Review of an antibody Fv against a Campylobacter colicin immunity domain-containing protein

The starting design is an antibody Fv whose heavy and light chains both sit on a largely helical face of the target, a colicin immunity domain-containing protein from Campylobacter. All structures and outcomes here are computed predictions, untested by experiment.

Target, possibly one domain of the full protein: MMILLNTINGSSFVIYNNFLTLMKDFANDKIDASTYQTQFFKLLHKNDGFFNNYYDVMQSLFYDVEEYCPIKELRNAGEIDEIALKNSTINTLNQIKP

Starting design: VH: QVQLQQSGAELVRPGASVTLSCKASGYGFTIYFRHWVKQTPVHGLEWIGTILPEIGGGAYNQKFKGKAILTAGKSSSTAYMELRSLTSEDSAVYYCTGRHNGLTYWGQGTLVTVSA VL: DVVMTQTPLSLPVSLGDQASISCRSSQSLENSGFIYRFHWYLQKPGQSPNLLIYKVSKRASGVPDRFSGSGSGTDFTLKISRVEAEDLGVYFCSQEAFTPKTFGGGTKLEIK

Co-folded model of the target and the binder:
């Protein structure tokens, strides 16, 4: 996967083209859970084929990403914290065979 | 509130095909995946397959591969299921389901009756 | 496929009784990841199934606290501390940890 860097008015942000790299970066603490969640949904709309190749595990991960809520006081009973989301992401990476 | 609105009951002949629809609507919610479930007295609830309308890809229970074809409408809010080569074994109630924040929502069901 | 076995198939009760429904999976659901993907649904007569308990023990919105879920591995239990008339219907367990998603055969909670 290629990571494209865009600069806007002296700031830059990471754009992901590949689910695998996005998941690995979150698992390795290179990005926070809020960034992970945002970029995950953006990648879904690009339809790069990865999701369809690993549909079952990616669907499960998708639901966990959707259920992440960063603020404990606002978190509904079914929503999850960053630790749970990271563990789910790592588990998904372990199920994906090269 | 999230609603999954399914198309109306179908009375069809063996050998024909039928297409069922499921439209997701909701105030402040997005339902991405649509799942289809068959209910009969003999087999209970059986998952047929899942579609993500925004990308058109999906997954099927192998039992229903070739029987059911899942597609999306022009709007990502509507999903379709075609049932092909109908037999009496296909007579059932078919549910559309979706999920948001851990909660599963069910459509009202569509009765399909296959009668010679 | 993961087989979900519910017992009993029929559970006759008097109003106010305690009720307990068992669901056993043919494979441990623990191995499917961090979060248990095991749920309970209630289908009242003439209605669609509705989510009752999700992720083993979490009550869906509007579900009274007389309902509780527990379990791990292969063995899961739904308990109703005091059955009311609105609780009657067919209860289904389900798993989404393995493909295909599978459901239990159902337990009909009915008046004696």
């Amino acid at each position: 996967m290629m990571i494209l860097l865009n600069t806007i008015n002296g700031s830059s942000f990471v754009i992901y083209n590949n689910f695998l790299t996005l998941m690995k970066d979150f698992a390795n603490d290179k990005i926070d859970a809020s960034t992970y969640q945002t970029q995950f949904f953006k990648l879904l709309h690009k339809n790069d084929g990865f999701f369809n190749n690993y549909y079952d595990v990616m669907q499960s991960l998708f639901y966990d990403v959707e259920e992440y809520c960063p603020i404990k006081e606002l978190r509904n009973a079914g929503e999850i914290d960053e630790i749970a989301l990271k563990n789910s992401t790592i588990n998904t990476l372990n199920q994906i065979k090269p | 509130q999230v609603q999954l609105q399914q198309s109306g009951a179908e009375l069809v002949r063996p050998g024909a095909s039928v297409t069922l629809s499921c439209k997701a609507s909701g105030y402040g919610f997005t339902i991405y995946f649509r799942h289809w479930v068959k209910q009969t007295p003999v087999h209970g609830l059986e998952w047929i397959g899942t579609i993500l309308p925004e990308i058109g890809g999906g997954a099927y229970n192998q039992k229903f591969k070739g029987k059911a074809i899942l597609t999306a409408g022009k709007s990502s809010s509507t999903a379709y299921m075609e049932l092909r080569s109908l037999t009496s074994e296909d007579s059932a109630v078919y549910y559309c389901t979706g999920r948001h924040n851990g909660l599963t929502y069910w459509g009202q069901g569509t009765l399909v009756t296959v009668s010679a | 496929d993961v087989v979900m076995t519910q017992t009993p198939l029929s559970l006759p009760v008097s109003l106010g009784d305690q009720a307990s429904i068992s669901c056993r999976s043919s494979q441990s659901l623990e191995n499917s990841g961090f979060i248990y993907r095991f749920h309970w649904y209630l289908q009242k007569p003439g209605q669609s199934p509705n989510l009752l308990i999700y992720k083993v023990s979490k009550r869906a919105s509007g579900v009274p606290d007389r309902f509780s879920g527990s379990g791990s591995g292969t063995d899961f239990t739904l308990k109703i501390s005091r059955v009311e008339a609105e609780d009657l219907g067919v209860y289904f367990c389900s798993q989404e940890a393995f493909t295909p998603k599978t459901f239990g055969g159902g337990t009909k909670l009915e008046i004696k």

Numbering runs sequentially along each chain, with no antibody scheme. Binder residues are always marked heavy or light; all others are the target's.

Heavy Tyr32, heavy Phe33 and heavy Leu52 cover a hydrophobic stretch comprising target Leu44, Phe51, Tyr55, Phe62 and Tyr63. Beside it, heavy Arg99 and light Lys55 form salt bridges with Glu67, and light Arg37 pairs with Asp64. CDR-L1 extends to Ile80 and Ala84. Each variant is built on and compared with the incumbent, the best design so far.

1. With heavy E54P and light G33N, predicted affinity rises over the starting design. Heavy Glu54 only grazes target His45, whereas the proline rests against both Leu44 and His45. Light Gly33 offers little, while the asparagine hydrogen-bonds to Asn87, Ser88 and the backbone of Ala84. A nonpolar ring beside a leucine and an amide among polar groups both seem suitable, though their contributions cannot be separated. Both mutations carry forward.

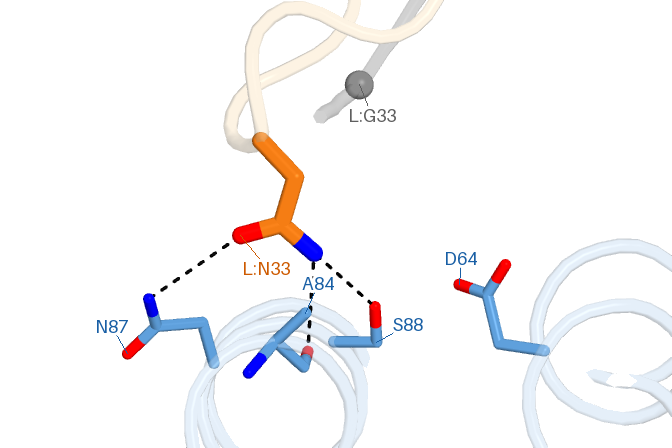
Light G33N near target Ala84, Asn87 and Ser88, with the old binder laid onto the new pose, the old side chain gray, the new one orange and target residues blue. Dashes in these pictures mark polar contacts in a single prediction; the discussion ignores those that don't recur across predictions.

2. Taken on its own, heavy I55S is predicted to disfavor binding. The isoleucine, in CDR-H2, nestles among target Leu44, Asn47, Phe51, Asn52 and Tyr55. Serine keeps only Asn47, and is probably too small and polar to fill this partly hydrophobic site. The incumbent stands.

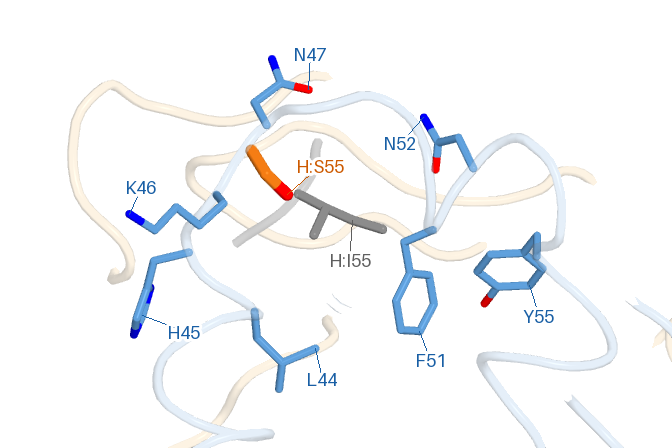
Heavy I55S among target Leu44, Asn47, Phe51, Asn52 and Tyr55.

3. With heavy F33S and light E96D, the modelled binder falls far short of the incumbent. Heavy Phe33 in CDR-H1 lies against target Gln59, Phe62 and Tyr63, and light Glu96 in CDR-L3 hydrogen-bonds to that same tyrosine. The variant cannot be placed reliably, so its contacts are unknown. Removing the ring and shortening the acid may deprive Tyr63 of support from both chains. Neither mutation is kept.

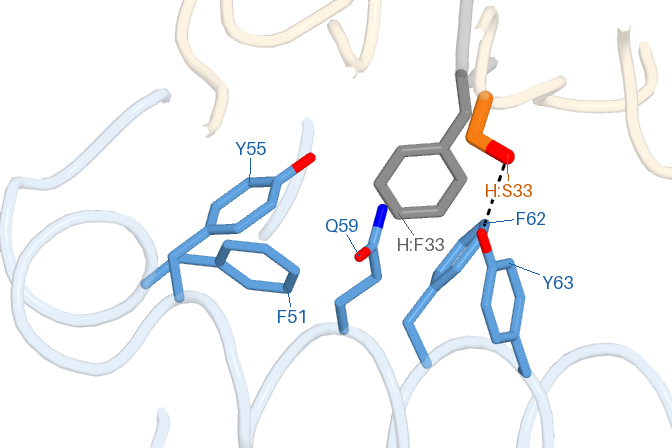
Heavy F33S with target Gln59, Phe62 and Tyr63.

4. The light E96S variant is predicted to bind far worse than the incumbent. Again no dependable pose emerges, this time from a single mutation. The glutamate both touches and hydrogen-bonds to target Tyr63, and the likely requirement is reach, which serine and aspartate would each lack. Light Glu96 stays.

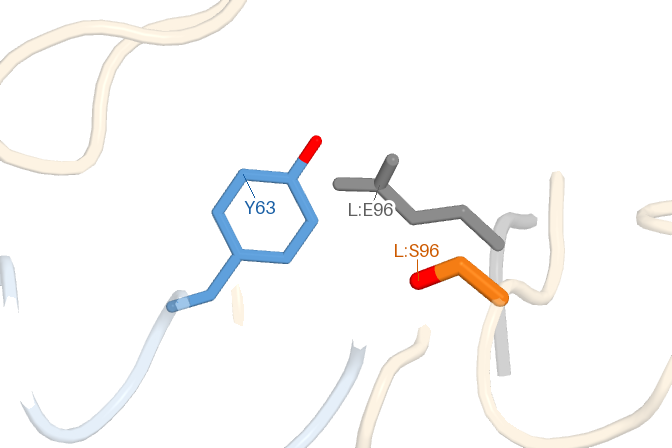
Light E96S with target Tyr63.

5. Carrying heavy G56D and light S32F, the binder is expected to associate with the target more readily than the incumbent. Heavy position 56 has no consistent contact before or after. In CDR-L1, light Ser32 trades a hydrogen bond to Asn91 for a ring lying across Asn87, Ser88 and Asn91. That broader coverage is the more visible explanation, since even polar helix surfaces can support an aromatic ring, but neither mutation is tested alone. Both enter the incumbent.

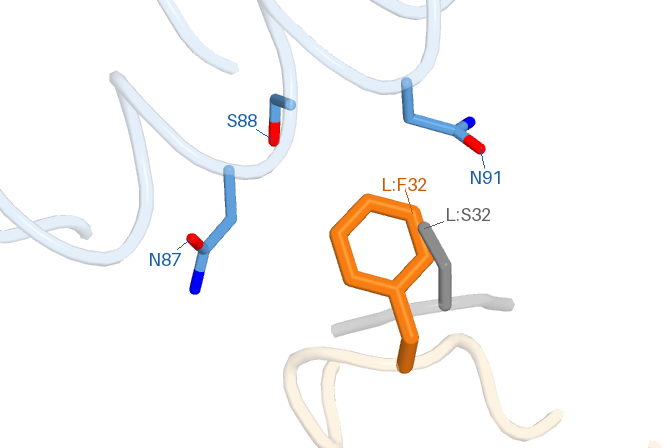
Light S32F beside target Asn87, Ser88 and Asn91.

6. Following light K58N, computed affinity increases relative to the incumbent. The CDR-L2 lysine hydrogen-bonds to the backbone of target Ala77, while asparagine sits against that residue. Hydrogen bonds appear from heavy Asn101 to Glu79 and from light Lys55 to the Gly78 backbone, although light Asn33 loses its bond to Ser88. The shorter side chain may let this target loop settle against the antibody. The mutation carries forward.

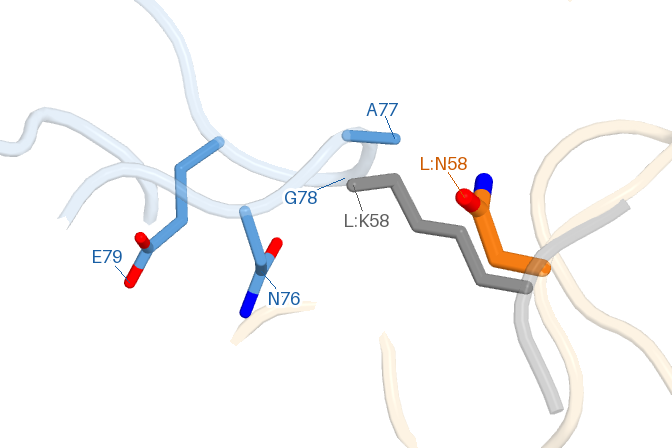
Light K58N beside target Asn76, Ala77, Gly78 and Glu79.

7. Taken together, light R37N and light K55G are predicted to disfavor binding strongly. In the incumbent, light Arg37 bridges target Asp64 and Glu67 and leans on Tyr63, while light Lys55 engages Glu67 and Gly78. The variant has no trustworthy pose. Removing two positive charges opposite an acidic patch is a plausible cause, with the share of each unknown. Both are discarded.

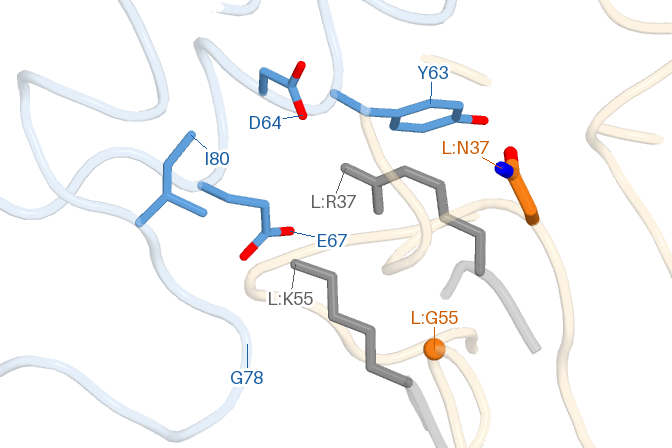
Light R37N and light K55G with target Tyr63, Asp64, Glu67 and Gly78.

8. With heavy L52Y and heavy G57L, the binder underperforms the incumbent by a wide predicted margin. Heavy Leu52 contacts target Phe51; tyrosine instead meets Leu44 and hydrogen-bonds to His45. The leucine replacing heavy Gly57 takes up Phe51 and Asn52. Meanwhile heavy Tyr32 loses its His45 bond, heavy Phe33 leaves Tyr63 and heavy Pro54 leaves Leu44, suggesting that added bulk in CDR-H2 displaces its neighbors. The incumbent is unchanged.

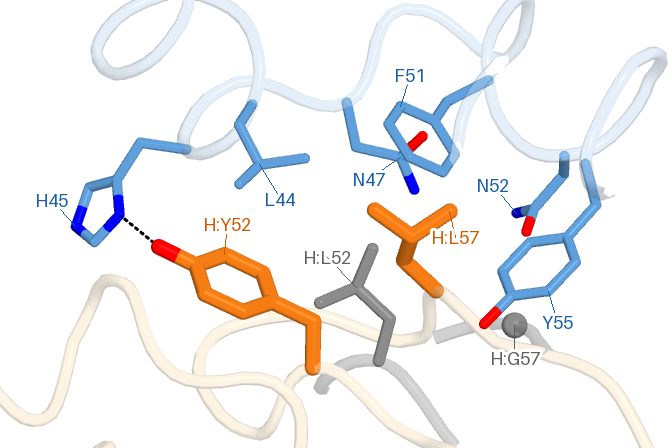
Heavy L52Y and heavy G57L near target Leu44, His45, Phe51 and Asn52.

9. The heavy D56Y variant is expected to bind worse than the incumbent. The aspartate scarcely reaches target Asn52, and the tyrosine bonds to it only through its own backbone, so the ring finds no evident partner. Heavy Ile55 loses hold of Asn47, and the bond from heavy Tyr32 to His45 disappears, perhaps because CDR-H2 shifts. Heavy Asp56 remains.

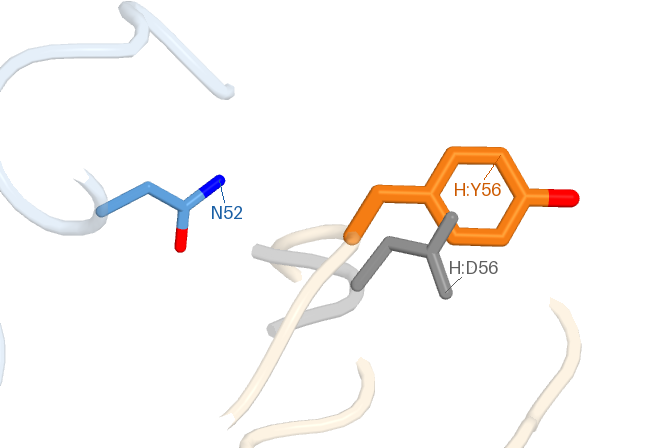
Heavy D56Y beside target Asn52.

10. Following light R37K and light N58S, predicted affinity drops sharply. The lysine hydrogen-bonds to target Ser60, giving up the arginine's salt bridges to Asp64 and Glu67 and its contact with Tyr63. The serine only brushes Ala77, where asparagine rests against it. Arginine's broad guanidinium group may span the acids in a way lysine cannot, although the serine could also contribute. Neither is retained.

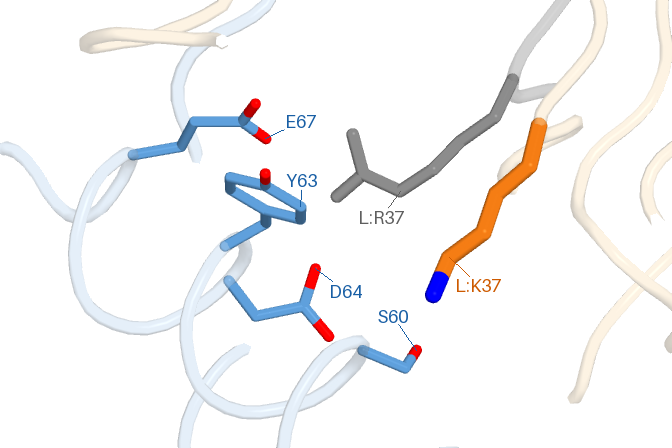
Light R37K near target Ser60, Tyr63, Asp64 and Glu67.

11. As a pair, heavy I55F and heavy G58Y appear to weaken modelled binding. Phenylalanine lies along target His45, Lys46 and Asn47, leaving most of the isoleucine's site. The tyrosine covers Phe51, Asn52 and Tyr55, where glycine makes little contact, but heavy Leu52 parts from Phe51 and heavy Phe33 from Tyr63. The rings seem to redistribute packing without improving the fit, and the incumbent holds.

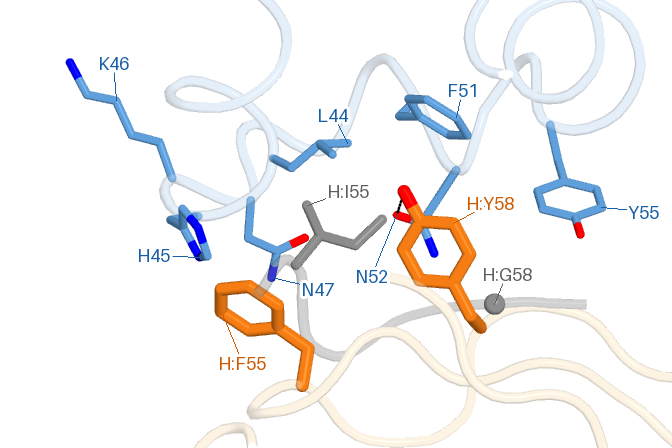
Heavy I55F and heavy G58Y near target His45, Asn47, Phe51 and Tyr55, with the old binder laid onto the new pose.

12. With heavy I55Y and light Y54R, the binder is computed to perform far below the incumbent. The new tyrosine bonds to the backbone of target Lys46 and Asn47, abandoning the isoleucine's hydrophobic partners, and heavy Pro54 loses Leu44 and His45. In the framework, light Tyr54 hardly meets the target, whereas arginine gains a salt bridge to Glu67 and a bond to the Ala77 backbone. Lost packing may outweigh these polar gains, though the arginine's own effect is unresolved. Both are dropped.

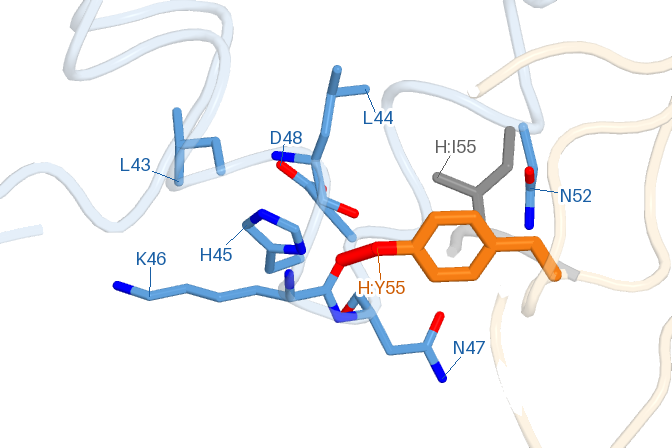
Heavy I55Y near target Leu44, Lys46, Asn47 and Asn52.

13. The light T99A variant binds worse than the incumbent in the prediction. Threonine and alanine at this CDR-L3 position both merely skim target Asp56, so local contacts do not explain the result. Elsewhere, heavy Tyr32 and heavy Ile55 lose hydrogen bonds, which may reflect a change in how the Fv sits. Light Thr99 stays.

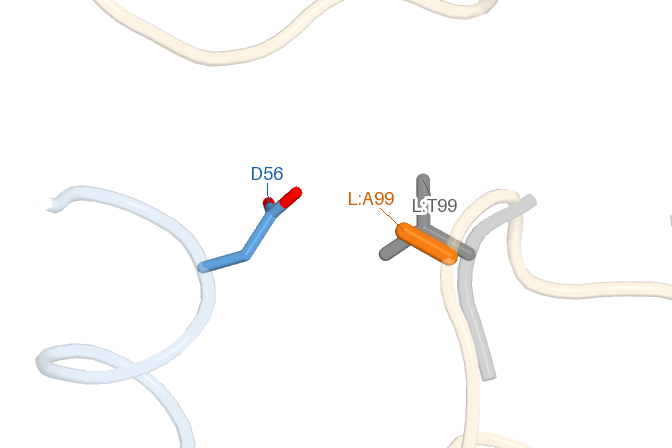
Light T99A beside target Asp56.

14. Carrying heavy L52F and heavy H100Y, the binder is expected to associate far less readily than the incumbent. Phenylalanine adds target Leu44 and Tyr55 to the leucine's Phe51 contact, but heavy Tyr32 and heavy Pro54 both lose Leu44. In CDR-H3, heavy His100 hydrogen-bonds to Glu66, which tyrosine only grazes. Crowding, the lost bond or both could be responsible. Neither mutation carries forward.

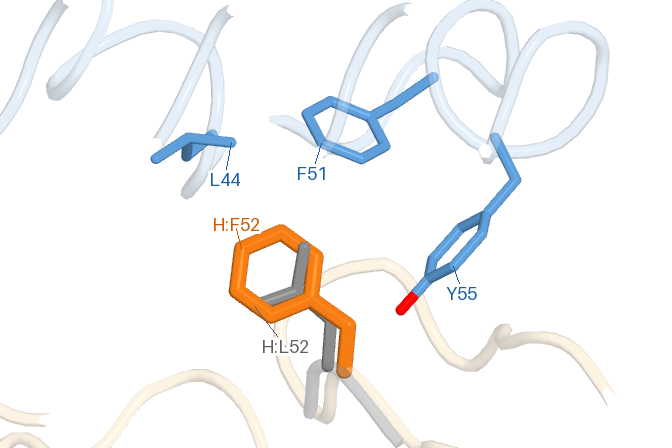
Heavy L52F among target Leu44, Phe51 and Tyr55.

15. With light F32K and light R37K, computed affinity falls steeply from the incumbent's. Light Lys32 gives up the ring's coverage of target Asn87, Ser88 and Asn91 for a glancing contact with Asn91. Light Lys37 keeps the Asp64 salt bridge but misses Glu67 and Tyr63. This again suggests that charge alone cannot replace the arginine, though the lost ring confounds the comparison. The incumbent stands.

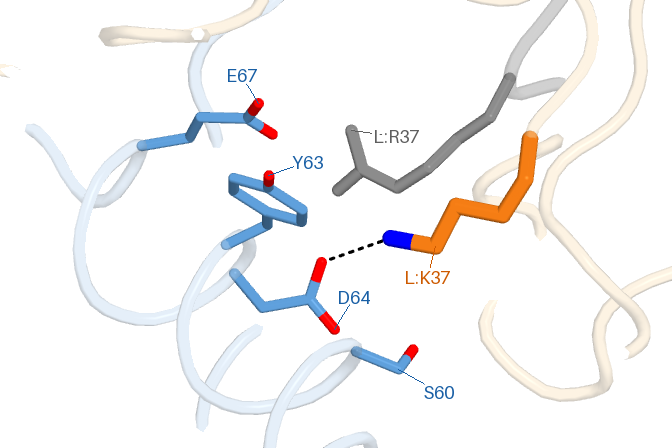
Light R37K with target Ser60, Tyr63, Asp64 and Glu67.

16. Together, heavy L52R and heavy A59L are predicted to disfavor binding. Arginine retains target Phe51 and adds hydrogen bonds to Asn52 and the backbone of Leu44 and Lys46. Heavy Leu59 extends the alanine's Tyr55 contact to target Asp56. However, heavy Phe33 loses Tyr63 and heavy Pro54 loses Leu44, so larger residues again seem to gain contacts at their neighbors' expense. Neither is kept.

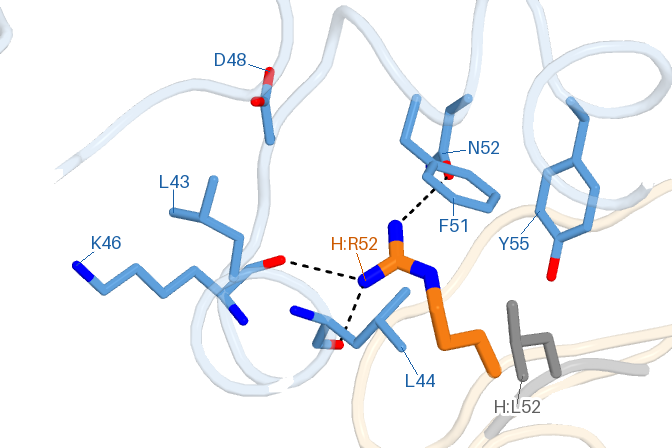
Heavy L52R near target Leu44, Lys46, Phe51 and Asn52.

The best design is variant 6, carrying heavy E54P, heavy G56D, light S32F, light G33N and light K58N. It is predicted to bind far better than the starting design, and its interface is modelled with confidence.

Final design: VH: QVQLQQSGAELVRPGASVTLSCKASGYGFTIYFRHWVKQTPVHGLEWIGTILPPIDGGAYNQKFKGKAILTAGKSSSTAYMELRSLTSEDSAVYYCTGRHNGLTYWGQGTLVTVSA VL: DVVMTQTPLSLPVSLGDQASISCRSSQSLENFNFIYRFHWYLQKPGQSPNLLIYKVSNRASGVPDRFSGSGSGTDFTLKISRVEAEDLGVYFCSQEAFTPKTFGGGTKLEIK

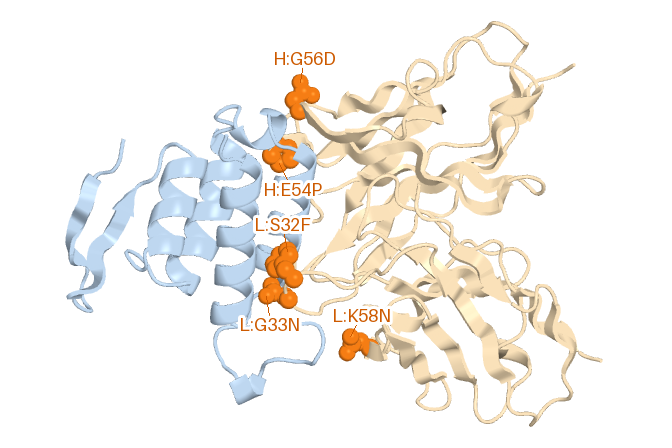
The whole final complex, with the target pale blue, the binder pale orange and side chains that differ from the start as orange spheres.

At the center of the site, the predictions favor holding target Tyr63 with an aromatic ring at heavy 33 and a glutamate at light 96, the latter supported by a single mutation. For the adjacent acidic patch, they favor light Arg37 spanning Asp64 and Glu67, light Lys55 and heavy Arg99 at Glu67, and heavy His100 at Glu66. Heavy Arg99 is never varied, and the others change only in pairs.

Around target Leu44 and Phe51, the preference is for moderately sized nonpolar side chains: heavy Leu52, heavy Pro54 and heavy Ile55, alongside the ring of heavy Tyr32. At the edges, the favored design places light Phe32 and light Asn33 on the helix bearing Asn87, and the short, neutral light Asn58 against Ala77.

The predictions argue against shortening light Glu96, stripping or reshaping the positive groups facing the acids, shrinking heavy Ile55, or adding bulk to this CDR-H2, where new contacts repeatedly come with the loss of existing ones. They also favor retaining heavy Asp56 and light Thr99, despite how little either touches the target.